# Antibody mutations against a Mycolicibacterium DUF222 protein

The surface this antibody Fv covers is a patch of helices and neighboring loops on a DUF222 domain-containing protein from Mycolicibacterium fluoranthenivorans, possibly one domain of a longer chain. All structures and outcomes here are computed predictions, and no binding has been measured.

Target: MGPPSETELAWAIVEHATTHLTFRKRSEICMHIGAGDARLAIEIVLKSYVAAQRVLPGYLAAGAHAWIACYSGNVDEPRIRRLIHDATSTPATSEEH

Starting design: VH: EVQLQQSGAELVKPGASVKLSCTASGFNITYYFMHWVKQRPEKGLEWIGRIFPGNGDTKYDPKFQDKATITADTSSNTAYLQLSSLTSEDTAVYYCAGSGYRPISYWGQGTTLTVSS VL: DIQMTQSPASLSASVGETVTITCRASGNIGNHLAWYQQKQGKSPQLLVYNAKNLEDGVPSRFSGSGSGTQYSLKINSLQPEDFGSYYCQHDDPNYYTFGGGTKLEIK

Folding the sequences together gives this model.
């Protein structure tokens, strides 16, 4: 279990997100991965979870935490960390604990 | 090659505390959720909580919130479970397990804890 | 709190039979469900994640299905190595609740 590459994480999240992505949105995200911009692809797909009021499953949340650890000190880290928080937080009406 | 090696069996008295360990080899726990799971005899699996050692973030099942403390030491690649105010209900096998962007594939061998007068 | 109710608690079957184990969540879990197998004396092993995705190396006689609050694990043509305990789990990033388990015994 080595740390995930950014590209591997991008594909894993997109595969899970197909249940709420339109074909056009999925194609857009996949093009970013293919162009080598996996970071942007991850951001777009995470935003789709927030917009759909869905959360990542536990195994993908682990990947997202590993991913943001690579951005310590990056100017974009606070924005990306907030996005991960939103995509892993249960919306109040769907909280199930 | 990937292995989670847990500490040995413990026999402790009620009211004491114990700290169980789980050392990973073949991967760096900094980048993985490390989980602890309880299994009492003739009972099922109970999730206790998890830590992300890279930043120390922890989550617990509420029923273990006042019983368990999960920590990690990334320099020794080891996760820990501390259990306090032990009672006979804490007698169980305790598993550590690791998860990343792939489903959990690795579990430790389990540590038997016996709480007896 | 999501509660996972698993049935049956125990099940006897013969080699070659087909069995189904069910898991009900107290609320919609969005297919964030895993299935684990635990053979006697061993640590658990992942079989299925995201409700229906087989983990690599798991025989195709295992299949997961369901949505919303109702999920199932089906084992076709039971083999001797399939006997043991099975657990469903809500694979949520903050709370990883297990079902109560199903003990599958040889008849």
């Amino acid at each position: 279990m080595g740390p995930p590459s950014e590209t591997e994480l991008a594909w894993a999240i997109v595969e899970h997100a197909t249940t709420h992505l339109t074909f056009r949105k999925r194609s857009e995200i996949c093009m970013h991965i293919g162009a080598g911009d996996a970071r942007l692809a991850i951001e777009i797909v995470l935003k789709s979870y927030v917009a759909a009021q869905r959360v990542l499953p536990g195994y993908l949340a682990a990947g997202a935490h590993a991913w943001i650890a690579c951005y310590s000190g990056n100017v974009d880290e606070p924005r990306i960390r907030r996005l991960i928080h939103d995509a892993t937080s249960t919306p109040a009406t769907s909280e199930e604990h | 090659e990937v292995q989670l090696q847990q500490s040995g069996a413990e026999l402790v008295k009620p009211g004491a505390s114990v700290k169980l360990s789980c050392t990973a080899s073949g991967f760096n726990i900094t980048y993985y959720f490390m989980h602890w799971v309880k299994q009492r005899p003739e009972k099922g699996l109970e999730w206790i909580g998890r830590i992300f050692p890279g930043n120390g973030d922890t989550k617990y099942d509420p029923k273990f919130q006042d019983k368990a403390t999960i920590t990690a030491d990334t320099s020794s690649n080891t996760a820990y479970l501390q259990l306090s105010s032990l009672t006979s209900e804490d007698t169980a096998v305790y598993y550590c397990a690791g998860s990343g962007y792939r489903p959990i594939s690795y579990w430790g061998q389990g540590t038997t804890l016996t709480v007896s007068s | 709190d999501i509660q996972m109710t698993q049935s049956p608690a125990s099940l006897s079957a013969s080699v070659g039979e087909t069995v189904t184990i069910t898991c009900r969540a107290s609320g919609n879990i969005g297919n964030h469900l895993a299935w684990y197998q635990q053979k006697q004396g061993k640590s658990p092993q992942l079989l299925v994640y995201n409700a229906k995705n087989l983990e690599d190396g798991v025989p195709s006689r295992f299949s997961g299905s369901g949505s919303g609050t109702q999920y199932s694990l089906k084992i076709n043509s039971l083999q001797p190595e399939d006997f043991g305990s099975y657990y469903c789990q809500h694979d949520d990033p903050n709370y990883y609740t297990f079902g109560g388990g199903t003990k599958l015994e040889i008849k």

Antibody residues are marked heavy or light and numbered sequentially along each chain. Each variant is built from the running best and compared with it.

## Light histidine 32 to glutamate

Q: What does changing light histidine 32 to glutamate do in CDR-L1?

A: It is computed to be unfavorable, so the starting design stays. Histidine hydrogen-bonds to target His16 and packs against His16, Val55 and Pro57. Glutamate keeps only Pro57, apparently gaining nothing from its charge in this setting.

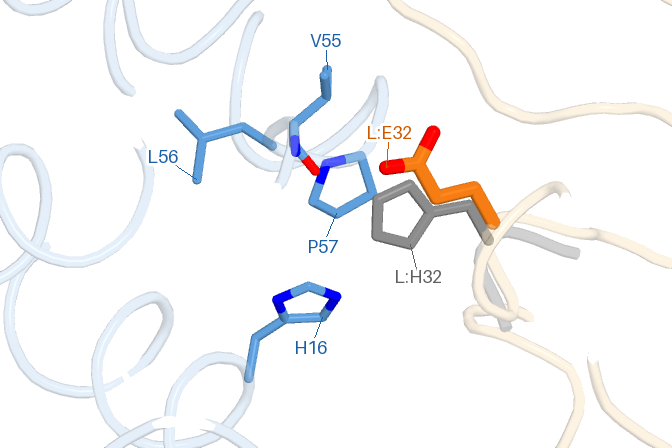
Light histidine 32 to glutamate by target His16, Val55 and Pro57, with the old side chain gray, the new one orange and the target blue. Dashes in these pictures mark polar contacts in a single prediction; some don't hold up in repeat predictions, and the text doesn't count them.

## Light glycine 30 to tyrosine

Q: How does light glycine 30 to tyrosine, also in CDR-L1, fare?

A: It brings a predicted gain and becomes the running best. Glycine has no lasting contact, whereas tyrosine lies against target Arg54, whose long, flat-ended side chain suits an aromatic partner.

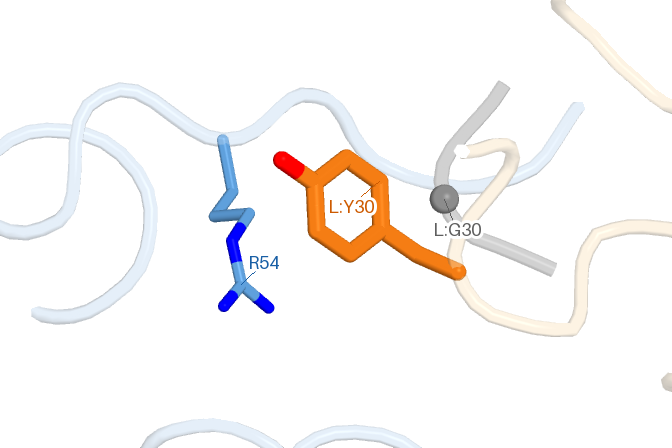
Light glycine 30 to tyrosine beside target Arg54.

## Heavy asparagine 55 to proline, light proline 93 to glycine

Q: What follows from pairing heavy asparagine 55 to proline with light proline 93 to glycine?

A: The variant is far less likely to bind, by the model, and is dropped. Heavy Asn55 in CDR-H2 only grazes target His65, while light Pro93 in CDR-L3 rests on target Pro57, Gly58 and Ala61. Afterward, no reliable pose emerges. Adding or removing proline can reshape a loop, so either mutation could be responsible.

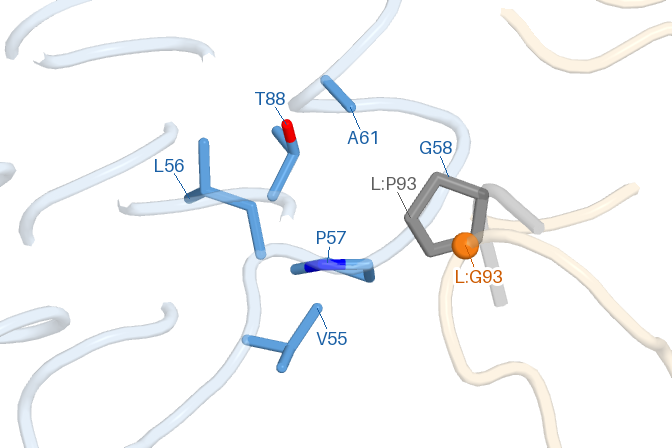
Light proline 93 to glycine near target Pro57, Gly58 and Ala61.

## Light histidine 32 to glutamate, light asparagine 53 to lysine

Q: What if light histidine 32 to glutamate accompanies light asparagine 53 to lysine in CDR-L2?

A: The pair is expected to enhance affinity, and both carry forward. Light Glu32 gives up histidine's hydrogen bond to target His16 but now forms a salt bridge with target Arg54. Light Lys53 pairs with target Glu15, where asparagine had no steady partner. Light Tyr30, absent from the earlier glutamate variant, may help position the arginine, though this pair cannot apportion credit.

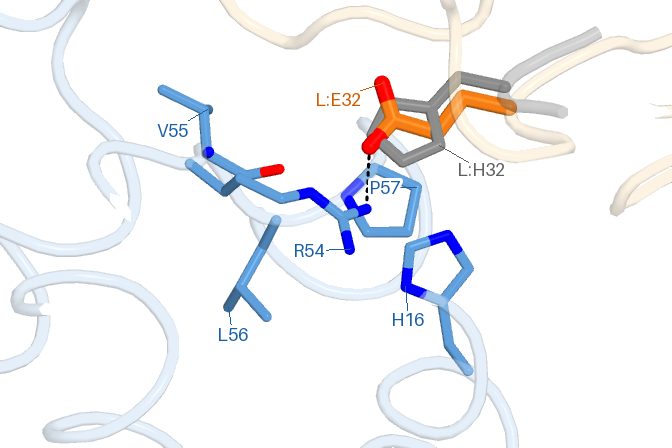
Light histidine 32 to glutamate near target His16, Arg54 and Pro57.

## Heavy phenylalanine 52 to leucine, light aspartate 91 to asparagine

Q: How does heavy phenylalanine 52 to leucine combine with light aspartate 91 to asparagine?

A: A large predicted loss rules the pair out. Heavy Phe52 in CDR-H2 packs against target His65, and light Asp91 in CDR-L3 hydrogen-bonds to the backbone of target Gly58 and Tyr59. The variant has no dependable pose. Losing the ring, weakening the hydrogen-bond acceptor, or both could explain this.

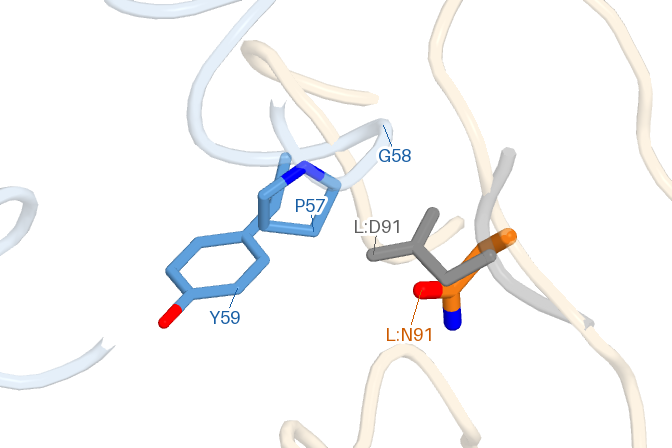
Light aspartate 91 to asparagine, overlaid on the earlier design's pose, by target Pro57, Gly58 and Tyr59.

## Heavy tyrosine 101 to tryptophan

Q: What is the effect of heavy tyrosine 101 to tryptophan in CDR-H3?

A: It is computed to be favorable and is kept. Tyrosine touches target Pro4, Glu8 and Ala12 and hydrogen-bonds to the Glu8 backbone. Tryptophan loses that bond but also reaches target Leu9 and Leu60, suggesting that a broader ring fills this largely nonpolar spot better.

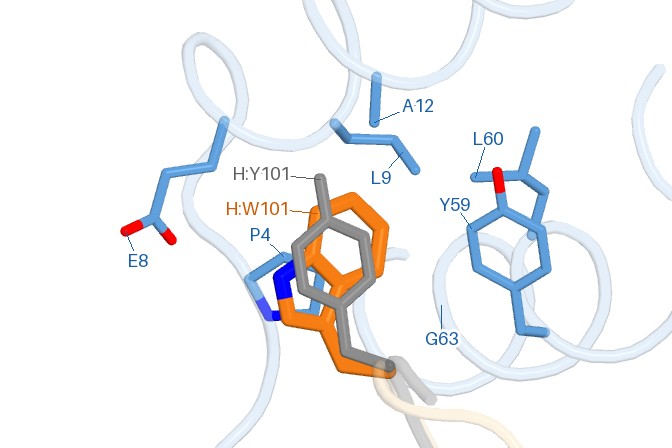
Heavy tyrosine 101 to tryptophan among target Pro4, Glu8, Leu9, Ala12 and Leu60.

## Light tyrosine 30 to serine

Q: What happens with light tyrosine 30 to serine?

A: This is expected to reduce affinity, so tyrosine stays. Serine loses the contact with target Arg54 and, like glycine, seems too short to engage it.

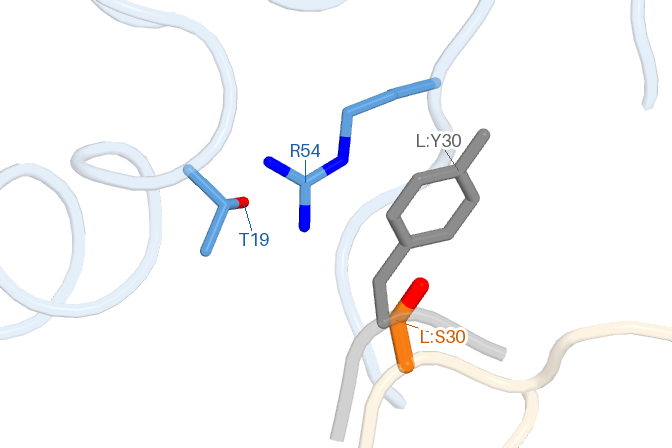
Light tyrosine 30 to serine near target Thr19 and Arg54.

## Light tyrosine 96 to serine

Q: And light tyrosine 96 to serine, in CDR-L3?

A: The mutation is computed to be strongly unfavorable and is discarded. Tyrosine covers target Gly58, while serine holds no contact, and heavy Phe33 also loses target His65. Since glycine has no side chain, the antibody probably must supply the bulk here.

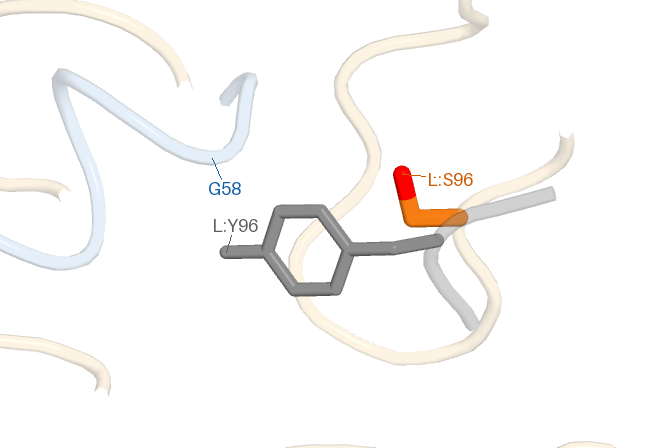
Light tyrosine 96 to serine beside target Gly58.

## Light glutamate 32 to leucine

Q: Where does light glutamate 32 to leucine lead?

A: It leads to a large predicted loss, and glutamate remains. Leucine packs against target His16 and Pro57, as glutamate does in the running best, but cannot form the salt bridge to target Arg54. That points to charge as important in this setting.

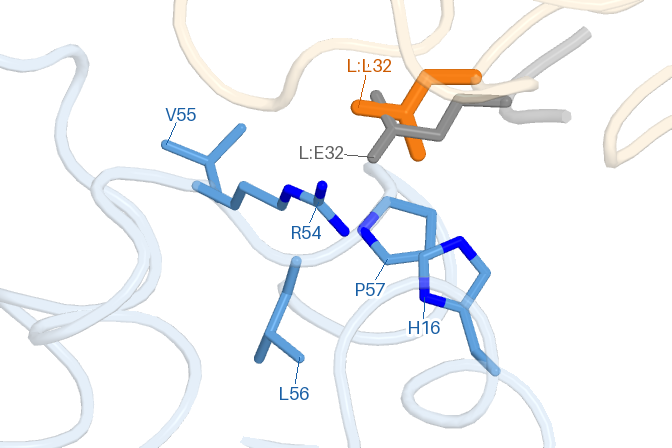
Light glutamate 32 to leucine near target His16, Arg54 and Pro57.

## Heavy tyrosine 32 to arginine

Q: How does heavy tyrosine 32 to arginine perform in CDR-H1?

A: By the model, this variant is less likely to bind, and it is set aside. Both residues hydrogen-bond to the backbone of target Met1, so that contact does not explain the result. Neighboring heavy Tyr31 loses target Pro3, perhaps reflecting a disturbed loop.

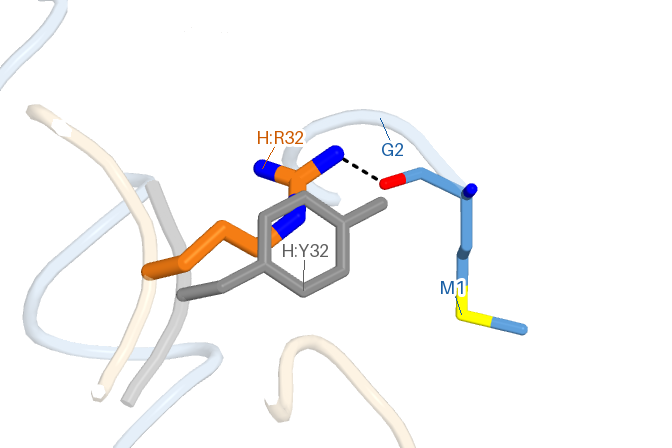
Heavy tyrosine 32 to arginine by target Met1 and Gly2.

## Heavy tryptophan 101 to tyrosine, light proline 93 to alanine

Q: What comes of heavy tryptophan 101 to tyrosine together with light proline 93 to alanine?

A: The pair is expected to reduce affinity sharply, and neither is kept. With no credible pose, it is unclear what replaces tryptophan's packing around target Pro4 and Leu60, or proline's around target Pro57 and Ala61. Earlier designs dock with heavy Tyr101, so suspicion falls on losing light Pro93, although that mutation is not isolated.

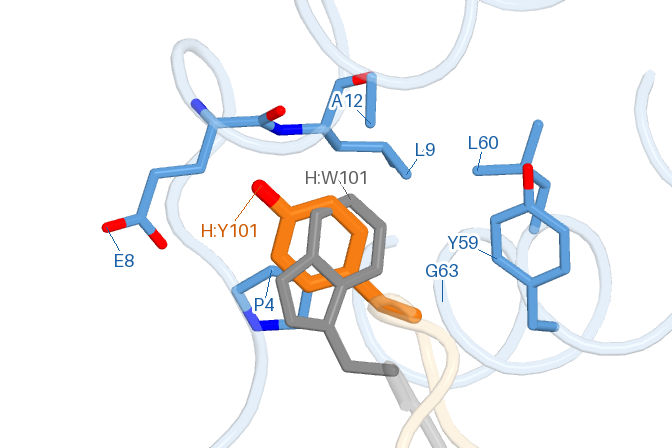
Heavy tryptophan 101 to tyrosine among target Pro4, Glu8, Leu9, Ala12 and Leu60.

## Heavy phenylalanine 33 to lysine

Q: What does heavy phenylalanine 33 to lysine do in CDR-H1?

A: The predicted loss is large, so phenylalanine stays. Its ring lies on target Ala61, Ala62 and His65, whereas the lysine variant finds no trustworthy pose. A flexible, charged chain probably suits this mostly nonpolar helix face poorly.

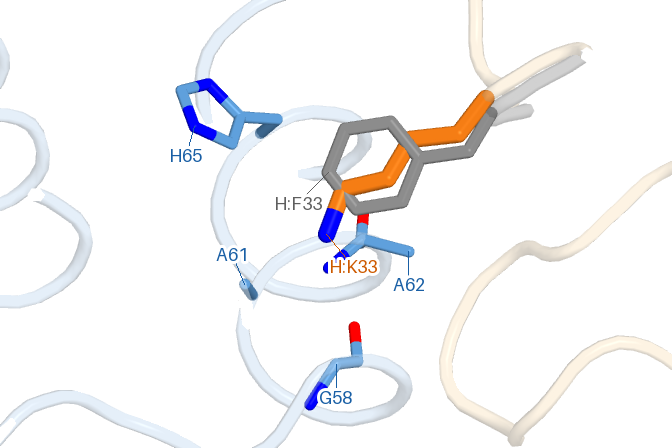
Heavy phenylalanine 33 to lysine, overlaid on the earlier design's pose, by target Ala61, Ala62 and His65.

## Heavy tyrosine 32 to phenylalanine, light glutamate 55 to alanine

Q: How does heavy tyrosine 32 to phenylalanine fare with light glutamate 55 to alanine in CDR-L2?

A: Together they give a predicted gain and form the new running best. Phenylalanine loses tyrosine's hydrogen bond to target Met1 and merely brushes it. Light position 55 has no steady contact before or after. Elsewhere, heavy Arg102 gains a salt bridge with target Glu8 and heavy Ile104 meets Met1, while heavy Trp101 loses target Leu9 and Ala12. The benefit may be indirect, and neither mutation can claim it alone.

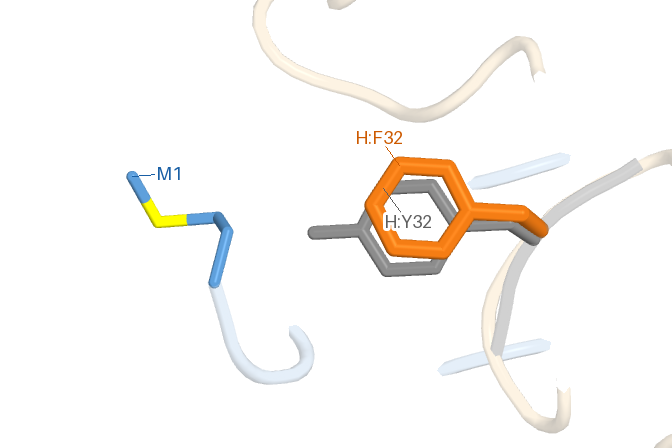
Heavy tyrosine 32 to phenylalanine beside target Met1.

## Heavy glycine 26 to methionine

Q: What about heavy glycine 26 to methionine in CDR-H1?

A: It is computed to be roughly neutral and is not adopted. Either residue only skims target Met1, so the added bulk seems to find little use.

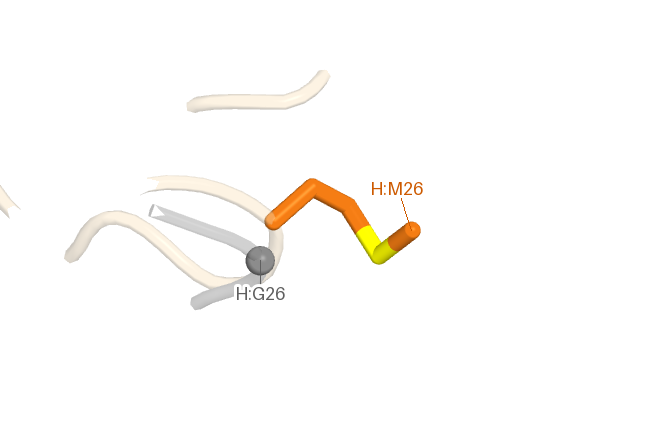
Heavy glycine 26 to methionine, with no target residue close enough to draw.

## Light lysine 53 to leucine

Q: What results from light lysine 53 to leucine?

A: Predicted affinity is about unchanged, and lysine stays. Leucine loses the salt bridge to target Glu15 without forming another contact, suggesting that this bridge contributes little.

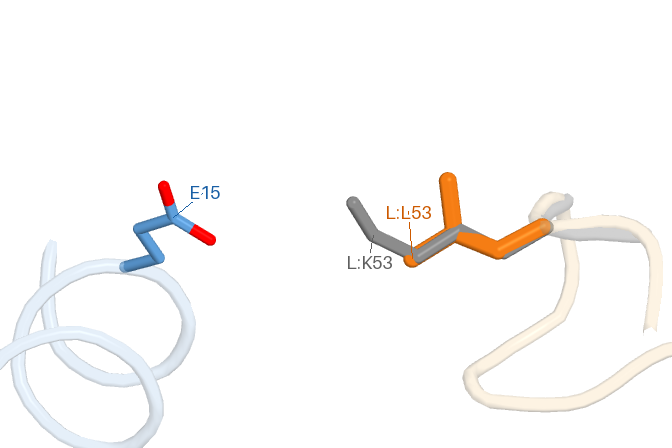
Light lysine 53 to leucine near target Glu15.

## The overall best design

The best design carries heavy Phe32 and Trp101 with light Tyr30, Glu32, Lys53 and Ala55. Its interface is confidently predicted, and by the model it is far more likely to bind than the starting design.

Final design: VH: EVQLQQSGAELVKPGASVKLSCTASGFNITYFFMHWVKQRPEKGLEWIGRIFPGNGDTKYDPKFQDKATITADTSSNTAYLQLSSLTSEDTAVYYCAGSGWRPISYWGQGTTLTVSS VL: DIQMTQSPASLSASVGETVTITCRASGNIYNELAWYQQKQGKSPQLLVYNAKKLADGVPSRFSGSGSGTQYSLKINSLQPEDFGSYYCQHDDPNYYTFGGGTKLEIK

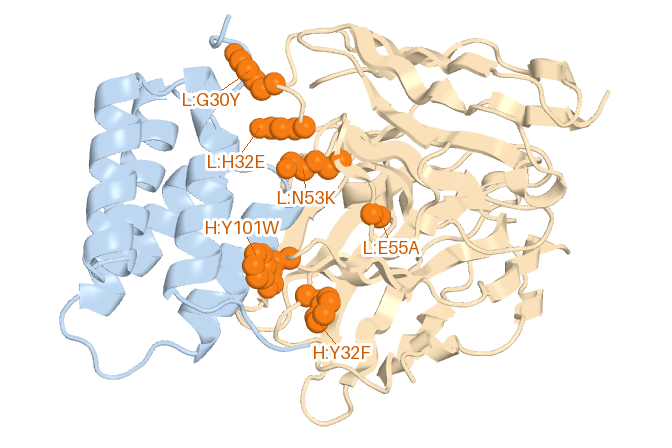
The final complex, with the target pale blue, the antibody pale orange and side chains that differ from the start as orange spheres.

## What this target wants from a binder

The predictions favor aromatic rings over the target's small or nonpolar residues: heavy Phe33 on Ala61 and Ala62, light Tyr96 on Gly58, and heavy Trp101 by Pro4 and Gly63. At target Arg54, they favor a ring at light 30 together with a negative charge at light 32.

Light Pro93, light Asp91 and heavy Phe52 look worth preserving, although each is changed only in paired mutations. Heavy 26 and light 53 appear tolerant.

The predictions argue against serine at light 30 or 96, leucine at light 32, lysine at heavy 33 and arginine at heavy 32. Glutamate at light 32 is disfavored in the setting where it forms no salt bridge with target Arg54.